# Shaping an antibody Fv against a GspG domain protein

The target is the type II secretion system protein GspG C-terminal domain-containing protein from Candidatus Amesbacteria.

Target sequence: MSIIGVLAGSTVLISISTNLQRGRDTKRKADLTAIQSALEIYRSDIGAYPAGTGTLSPTYMGTVPTDPKTKQAYAFTPAGTAYILCATLENPAGAYCVSNP

Starting Fv, numbered sequentially along each chain: VH: DVQLQESGPSLVKPSQTLSLTCSVTGDSSGIEDWSWIRKFPGNRLEYMGYVSDDGLTAYNPSLKSRISITRDTSKNQYYLDLNSVTTEDTATYYCANRDLEYWGQGTLVTVSA VL: DIVLTQSPATLSVTPGNSVSLSCRASQSISYGLHWYQQKSHESPRLLIKFARKLESGIPSRFSGSGSGTDFTLSINSVETEDFGMYFCQQAYTENPTFGGGTKLEIK

Here is the predicted structure of the unmutated complex.
Amino acid sequence: MSIIGVLAGSTVLISISTNLQRGRDTKRKADLTAIQSALEIYRSDIGAYPAGTGTLSPTYMGTVPTDPKTKQAYAFTPAGTAYILCATLENPAGAYCVSNP
Amino acid sequence: DVQLQESGPSLVKPSQTLSLTCSVTGDSSGIEDWSWIRKFPGNRLEYMGYVSDDGLTAYNPSLKSRISITRDTSKNQYYLDLNSVTTEDTATYYCANRDLEYWGQGTLVTVSA
Amino acid sequence: DIVLTQSPATLSVTPGNSVSLSCRASQSISYGLHWYQQKSHESPRLLIKFARKLESGIPSRFSGSGSGTDFTLSINSVETEDFGMYFCQQAYTENPTFGGGTKLEIK
């Protein structure tokens, strides 16, 4: 899917790069939503959120998704009866965080 | 784990171009975006910008007319070029990944006649 | 640009006591704030990401709190190795910015 034109292709390469960033950002947001759903089922069964999202597999999710670029787990911080779950977006860049309902 | 090391001149004359190299060794799996940061005398930190492995760059607007950050994946190195330096560019320069988790040791560059 | 204001500029403490360092953002940055420690002649060391997540290898006496515009780094029972500079950094926008730092020094 890479299109390389010398001078005329610069705008096309920038567009492909930003579209790939937005695609990864869409996956990041979808992943956080999926993890949130699994966290609620876990809490319903166990009575508390887990210490880490890895505990969700395999019972509550087949595979816990990871960041599509870094391949690392999304940042998960339990906080009392709550949690904060964050990803780092690429376009626009910055932290994207969700919390318990 | 990943290691970063800055190299380049410690003394640069005003109006010249400051050129630094960051050499990356060890396991850089999952790291594709590389940045430069500087710390001025008086402990003020400034994010300068980054380059990605695919050549995408973003620069601090205050520097965008003078800065170039480039990547050589075959040598596993990243470069900073800062044009037309003045004594106000005297700082310790660090390379780091974009998320600022892994930092080089830093290299002091003095701009002086 | 988002301005981060750290206070106090200098904080003198006797080892064993607890301290809190403040970082205030000029606009809401959600949880998009990180904390760094920098000791003399060393590079910055990431302590806390996303306001509250303690990084691996960082002692549990460090903790972060806050969201939006007001953030706090707390050190419970300060040890002699904790003295140095502390910086907050916003990771909410494309152009990260840093606070001016708080120097933690022995009383």

All structures and binding outcomes here are computed predictions, and none has been measured.

## The VL face and the CDR3 loops

The first mutant carries VL Tyr31→Arg and VL Phe50→Tyr. In the starting design, the tyrosine lies against target Ile84 and Cys97, and the phenylalanine covers target Ala75, Cys86, Ala95 and Cys97. What follows is a large predicted loss of binding, so the starting design stays. The mutant cannot be placed reliably on the target. Both edits bring polarity to a nonpolar patch, a plausible cost, but either could be responsible.

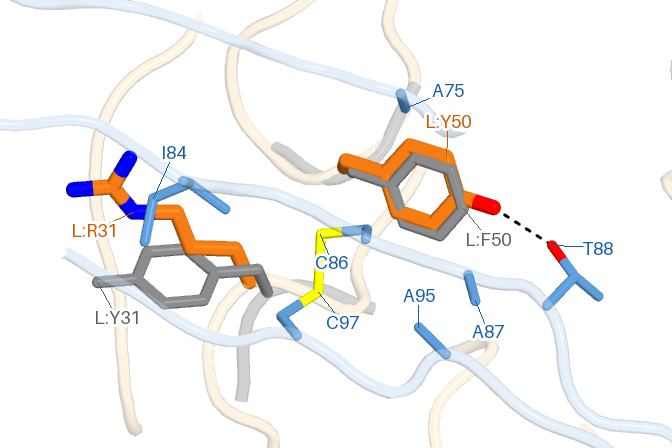
VL Tyr31→Arg and Phe50→Tyr near target Ala75, Ile84, Cys86, Ala95 and Cys97, with old side chains gray, new ones orange and target residues blue. Dashes in these pictures mark polar contacts in a single prediction; a bond that most other predictions lack is treated as absent in the text.

VL Lys53→Ser shortens a side chain that rests on target Ala75. Per the model, it probably leaves affinity about the same, and it is not kept. The serine grazes target Ala75 and Thr77, while VH Asp54 picks up target Ser17 and VH Arg98 meets target Glu90. The lysine's length and charge appear dispensable.

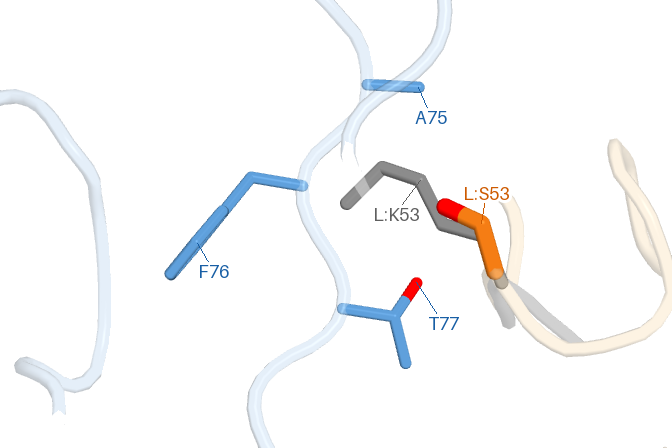
VL Lys53→Ser beside target Ala75, Phe76 and Thr77.

VH Asp99→Gly and VL Thr93→Gly remove side chains that only brush target Thr88 and Ala93, respectively. The pair seems to hurt predicted binding badly and is dropped. No dependable pose emerges, and such light contacts hardly explain the loss. Glycine may loosen the CDR3 loops, or the missing acid may matter.

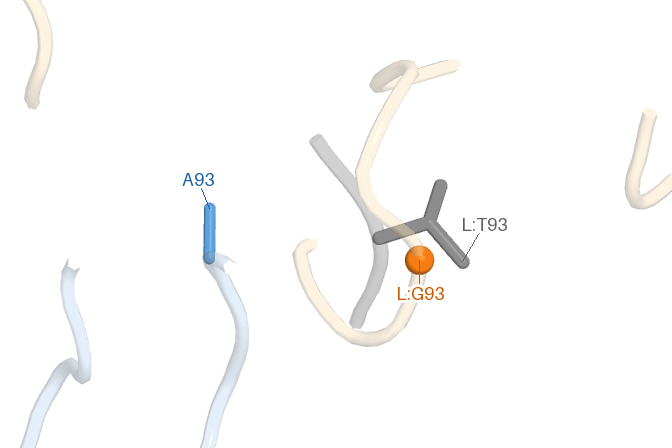
VL Thr93→Gly beside target Ala93.

VH Glu101→Asp trims one methylene from a CDR-H3 residue with no lasting target contact. The predicted result is stronger binding, making this the best design so far. The aspartate makes no stable contact either, so any benefit is presumably indirect, perhaps through the shape of the loop.

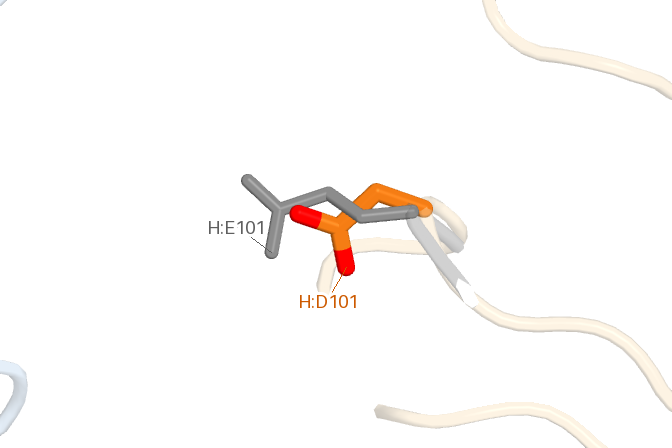
VH Glu101→Asp, with no target residue near enough to draw.

## The VH loops near target Lys69, and the VL rim

Next come VH Glu32→Asp and VH Ala58→Gly. The glutamate lies along target Lys69 and forms a salt bridge with it, while the alanine has no regular partner on the target. The model suggests that the pair boosts affinity, and both edits are carried forward. VH Asp32 keeps the packing and the bridge, and VH Gly58 stays out of steady contact. Elsewhere, VH Asp54 settles against target Ser17, and VH Arg98 loses a hydrogen bond to the backbone of target Glu90. A small resettling of the loops could explain the gain, though neither edit can be singled out.

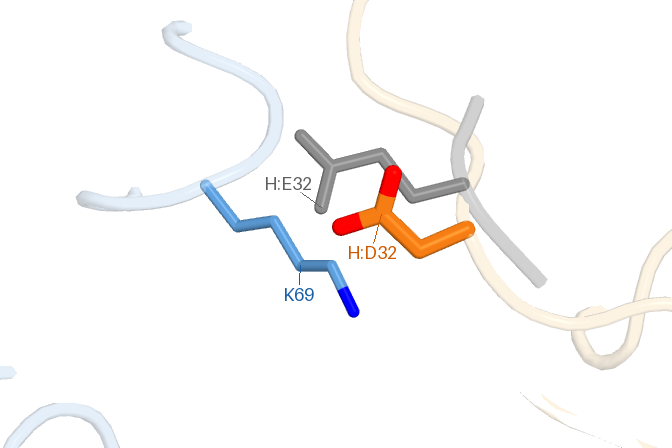
VH Glu32→Asp beside target Lys69.

A broader mutant combines VH Asp32→Lys, VH Asp33→Trp, VH Asp54→Glu and VL Phe50→Ile. The first two aspartates pair with target Lys69, although VH Asp33 also sits near the like charge of target Glu90. VH Asp54 hydrogen-bonds to target Ser17, and the phenylalanine covers target Ala75, Cys86 and Ala95. This set seems very damaging to modelled binding and is discarded. There is no trustworthy pose to inspect. Replacing two acids beside a lysine, one with a positive charge, looks costly, but so does losing the aromatic ring.

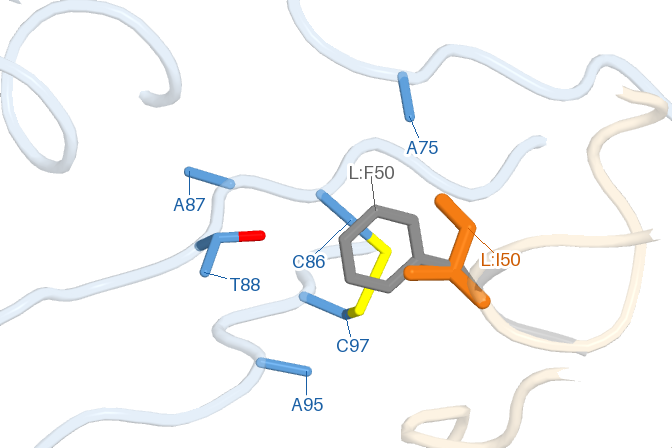
VL Phe50→Ile, laid onto the earlier design's pose, near target Ala75, Cys86, Ala95 and Cys97.

VL Ser30→Asp puts an acid at a CDR-L1 position without a consistent target contact. Predicted binding weakens, and the serine stays. The aspartate just reaches target Cys97, so it may pay for bringing a charge to the edge of the nonpolar patch without a partner.

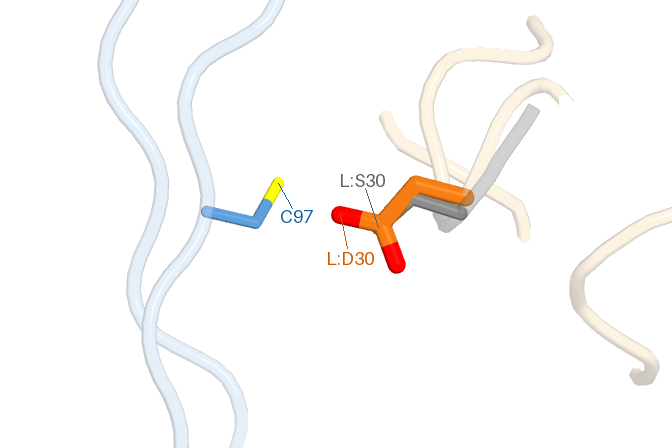
VL Ser30→Asp beside target Cys97.

VL Ser30→Asp then appears alongside VH Asp32→Leu, VH Asp54→Glu and VL Lys53→Ala. Beforehand, VH Asp32 bridges to target Lys69, VH Asp54 hydrogen-bonds to target Ser17, and VL Lys53 bonds to the backbone of target Phe76. Per the model, the combination probably raises affinity, and all four edits enter the best design so far.

VH Leu32 gives up the bridge but still leans on target Lys69. VH Glu54 stays against target Ser17 and trades its hydrogen bond for salt bridges to target Arg24 and Lys69. VH Asp53 also pairs with that lysine, VH Leu56 meets target Gln21, and VH Arg98 regains its bond to target Glu90. VL Asp30 and VL Ala53 make only glancing contacts. The glutamate's longer reach is an attractive explanation, but it is not isolated. VL Asp30, unfavorable alone, may simply be a passenger.

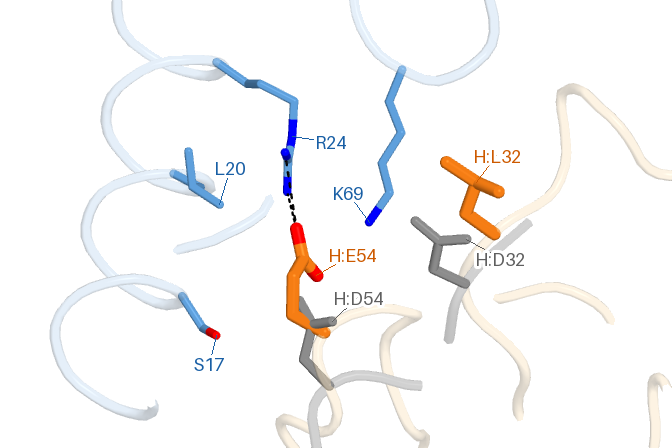
VH Asp54→Glu and Asp32→Leu among target Ser17, Leu20, Arg24 and Lys69.

## The CDR3 loops and their neighbors

VL Glu94→Val changes a residue lying against target Pro92 and Ala93. The edit seems to hurt binding in the prediction and is left behind. Valine touches the same two residues, so the contacts do not explain the drop. A flexible polar side chain may suit this loop better than a branched nonpolar one.

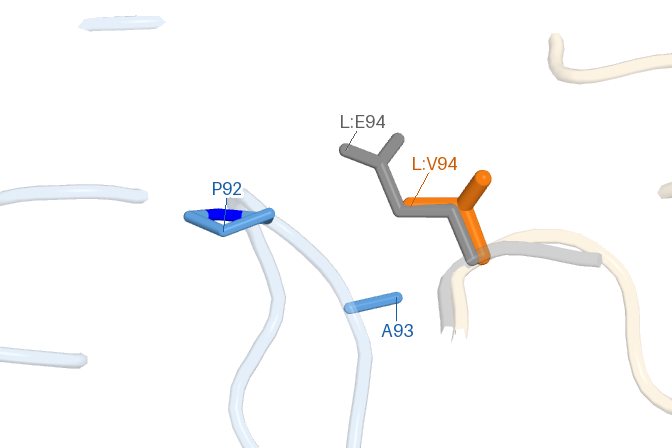
VL Glu94→Val beside target Pro92 and Ala93.

VH Gly30→Leu and VL Thr93→Asn alter two peripheral residues, the glycine skimming target Lys69 and Thr70 and the threonine skimming target Ala93. No net effect on binding is predicted, and neither is kept. The leucine finds no steady partner, and the asparagine touches as lightly as the threonine did. Hydrogen bonds appear from VL Ala53 to target Thr77 and from VL Glu94 to target Ala93, while VH Leu56 leaves target Thr18. Both edited sites probably have room for these substitutions.

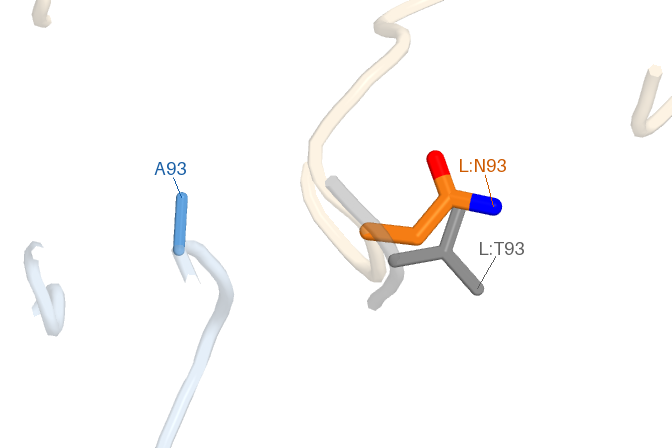
VL Thr93→Asn beside target Ala93.

VH Asp99→Lys reverses the charge of a residue in faint contact with target Thr70 and Thr88. By the model's estimate, affinity probably falls sharply, so the aspartate stays. The lysine gains a hydrogen bond to target Gln72, while VL Arg52 comes away from target Thr77. A positive charge may be unwelcome near the target loop bearing Lys69 and Lys71, or the acid may support CDR-H3 itself. Either reading fits the earlier glycine mutant, which also lacks this acid.

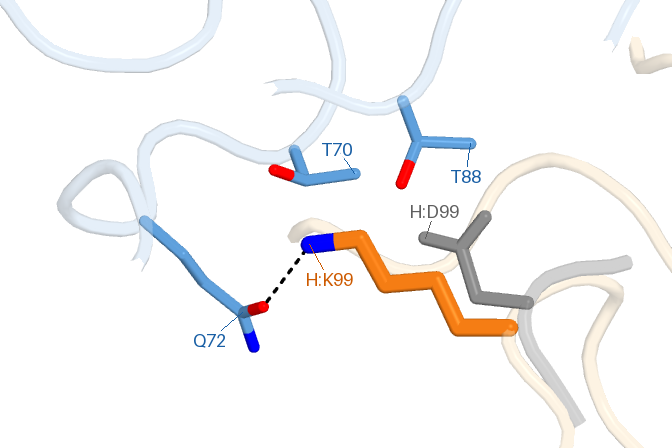
VH Asp99→Lys among target Thr70, Gln72 and Thr88.

## The target's helix and strands

VH Leu56→Ile comes with VL Tyr92→His. The leucine sits on the target helix at Ser17, Thr18 and Gln21, and the tyrosine grazes target Ala93, Gly94 and Ala95. The pair seems not to matter for predicted binding and is not adopted. Isoleucine keeps target Ser17 and Gln21 but misses Thr18, and histidine repeats the tyrosine's light contacts. The helix apparently accepts either aliphatic shape.

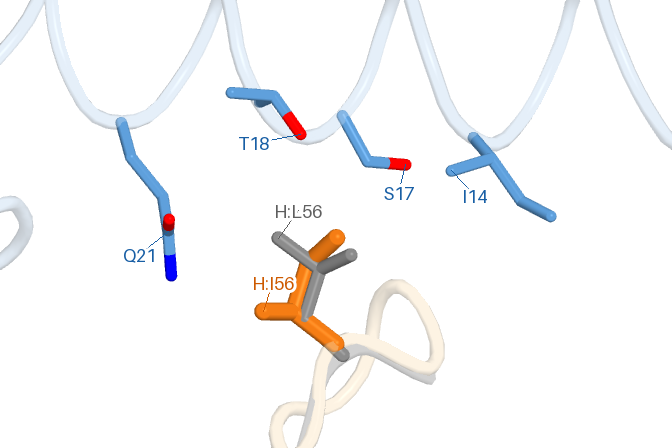
VH Leu56→Ile near target Ile14, Ser17, Thr18 and Gln21.

VH Gly30→Tyr and VL Tyr92→Phe revisit the glycine near target Lys69 and Thr70 and the tyrosine near target Ala93 to Ala95. Computed binding comes out about level, leaving the best design so far unchanged. VH Tyr30 makes no lasting contact, VL Phe92 keeps the same faint ones, and VH Leu32 adds target Thr70. The hydroxyl of VL Tyr92 probably contributes little.

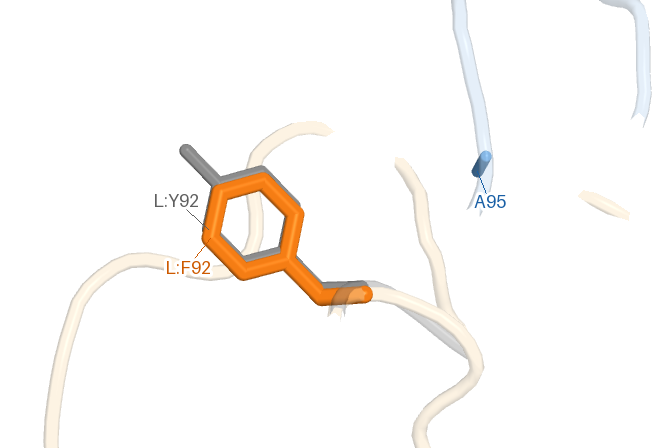
VL Tyr92→Phe beside target Ala95.

In CDR-L2, VL Phe50→Met is paired with VL Arg52→Thr. The ring spans target Ala75, Cys86, Ala87, Ala95 and Cys97, and the arginine lies over target Thr77 and Ile84. The model expects much lower affinity, and both edits are dropped. Methionine reaches target Ala75, Cys86, Thr88 and Ala95 but loses Ala87 and Cys97. Threonine hydrogen-bonds to target Thr77 and lets go of Ile84. Further hydrogen bonds form to target Gln72 and Thr77, while contacts with target Thr18, Glu90 and Pro92 disappear. The new polar bonds apparently cannot replace the original packing. Every mutant lacking VL Phe50 fares much worse, although none changes it alone.

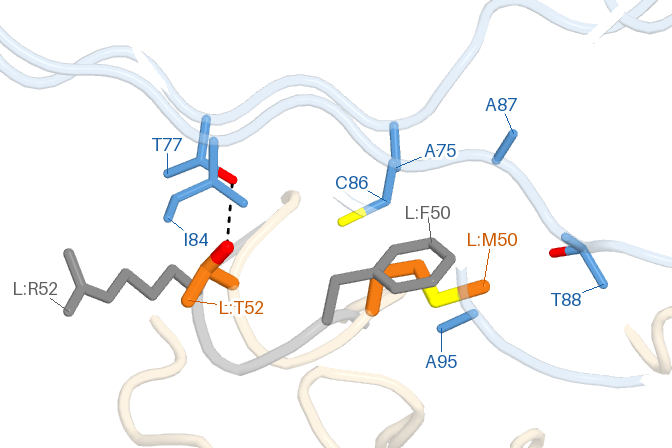
VL Phe50→Met and Arg52→Thr near target Ala75, Thr77, Ile84, Cys86 and Ala95.

VH Asp99→Glu joins VL Tyr92→His. The aspartate lightly touches target Thr70 and Thr88, as the tyrosine does target Ala93 to Ala95. Together the edits seem to help predicted binding, and both are kept. Their own contacts are unchanged, but VH Ile31 now rests on target Lys69 and makes a backbone hydrogen bond to it, and VH Leu32 reaches target Thr70. Since the histidine appeared earlier in a neutral pair, the longer acid is the likelier contributor, though that remains an inference.

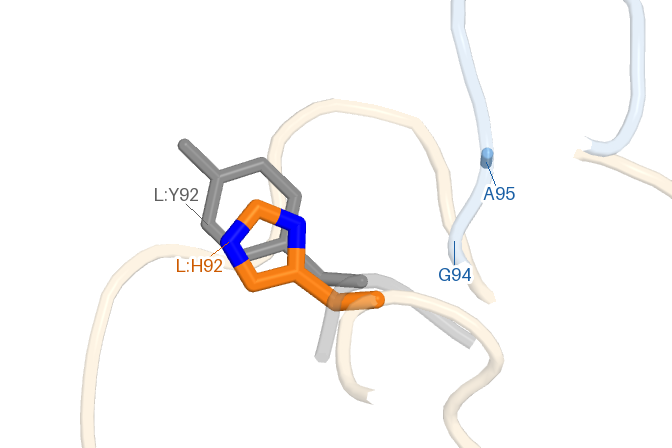
VL Tyr92→His beside target Gly94 and Ala95.

## The whole interface

That last mutant is the best overall, with a confidently modelled interface and far better predicted binding than the start. It carries VH Glu32→Leu, Asp54→Glu, Ala58→Gly, Asp99→Glu and Glu101→Asp, with VL Ser30→Asp, Lys53→Ala and Tyr92→His.

Final Fv: VH: DVQLQESGPSLVKPSQTLSLTCSVTGDSSGILDWSWIRKFPGNRLEYMGYVSDEGLTGYNPSLKSRISITRDTSKNQYYLDLNSVTTEDTATYYCANRELDYWGQGTLVTVSA VL: DIVLTQSPATLSVTPGNSVSLSCRASQSIDYGLHWYQQKSHESPRLLIKFARALESGIPSRFSGSGSGTDFTLSINSVETEDFGMYFCQQAHTENPTFGGGTKLEIK

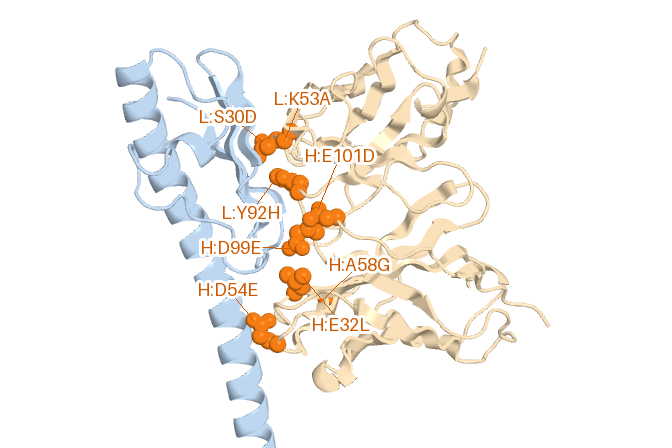
The final complex, with the target pale blue, the binder pale orange and side chains that differ from the start as orange spheres.

On the target's strands, the predictions favor aromatic packing: VL Phe50 over target Ala75, Cys86, Ala87 and Ala95, and VL Tyr31 over target Ile84 and Cys97. Around them, the long side chain of VL Arg52 rests on target Ile84, VL Ala91 pairs backbone to backbone with target Ala95, and VL Glu94 lies against target Pro92 and Ala93.

Around target Lys69, they favor acids combined with aliphatic packing. VH Asp33 and VH Glu54 supply the salt bridges, the latter also reaching target Arg24, while VH Ile31 and VH Leu32 lie against the lysine. An aliphatic residue at VH 56 suits the helix. In CDR-H3, VH Arg98 and VH Tyr102 hydrogen-bond to target Glu90 and Gln72, and the preferred designs have an acid at VH 99 and aspartate at VH 101 despite little direct contact.

The predictions argue against lysine at VH 99, valine at VL 94 and aspartate introduced alone at VL 30. Less directly, from combined edits, they discourage replacing VL Tyr31, Phe50 or Arg52, stripping the acids around target Lys69, and putting glycine at both VH 99 and VL 93.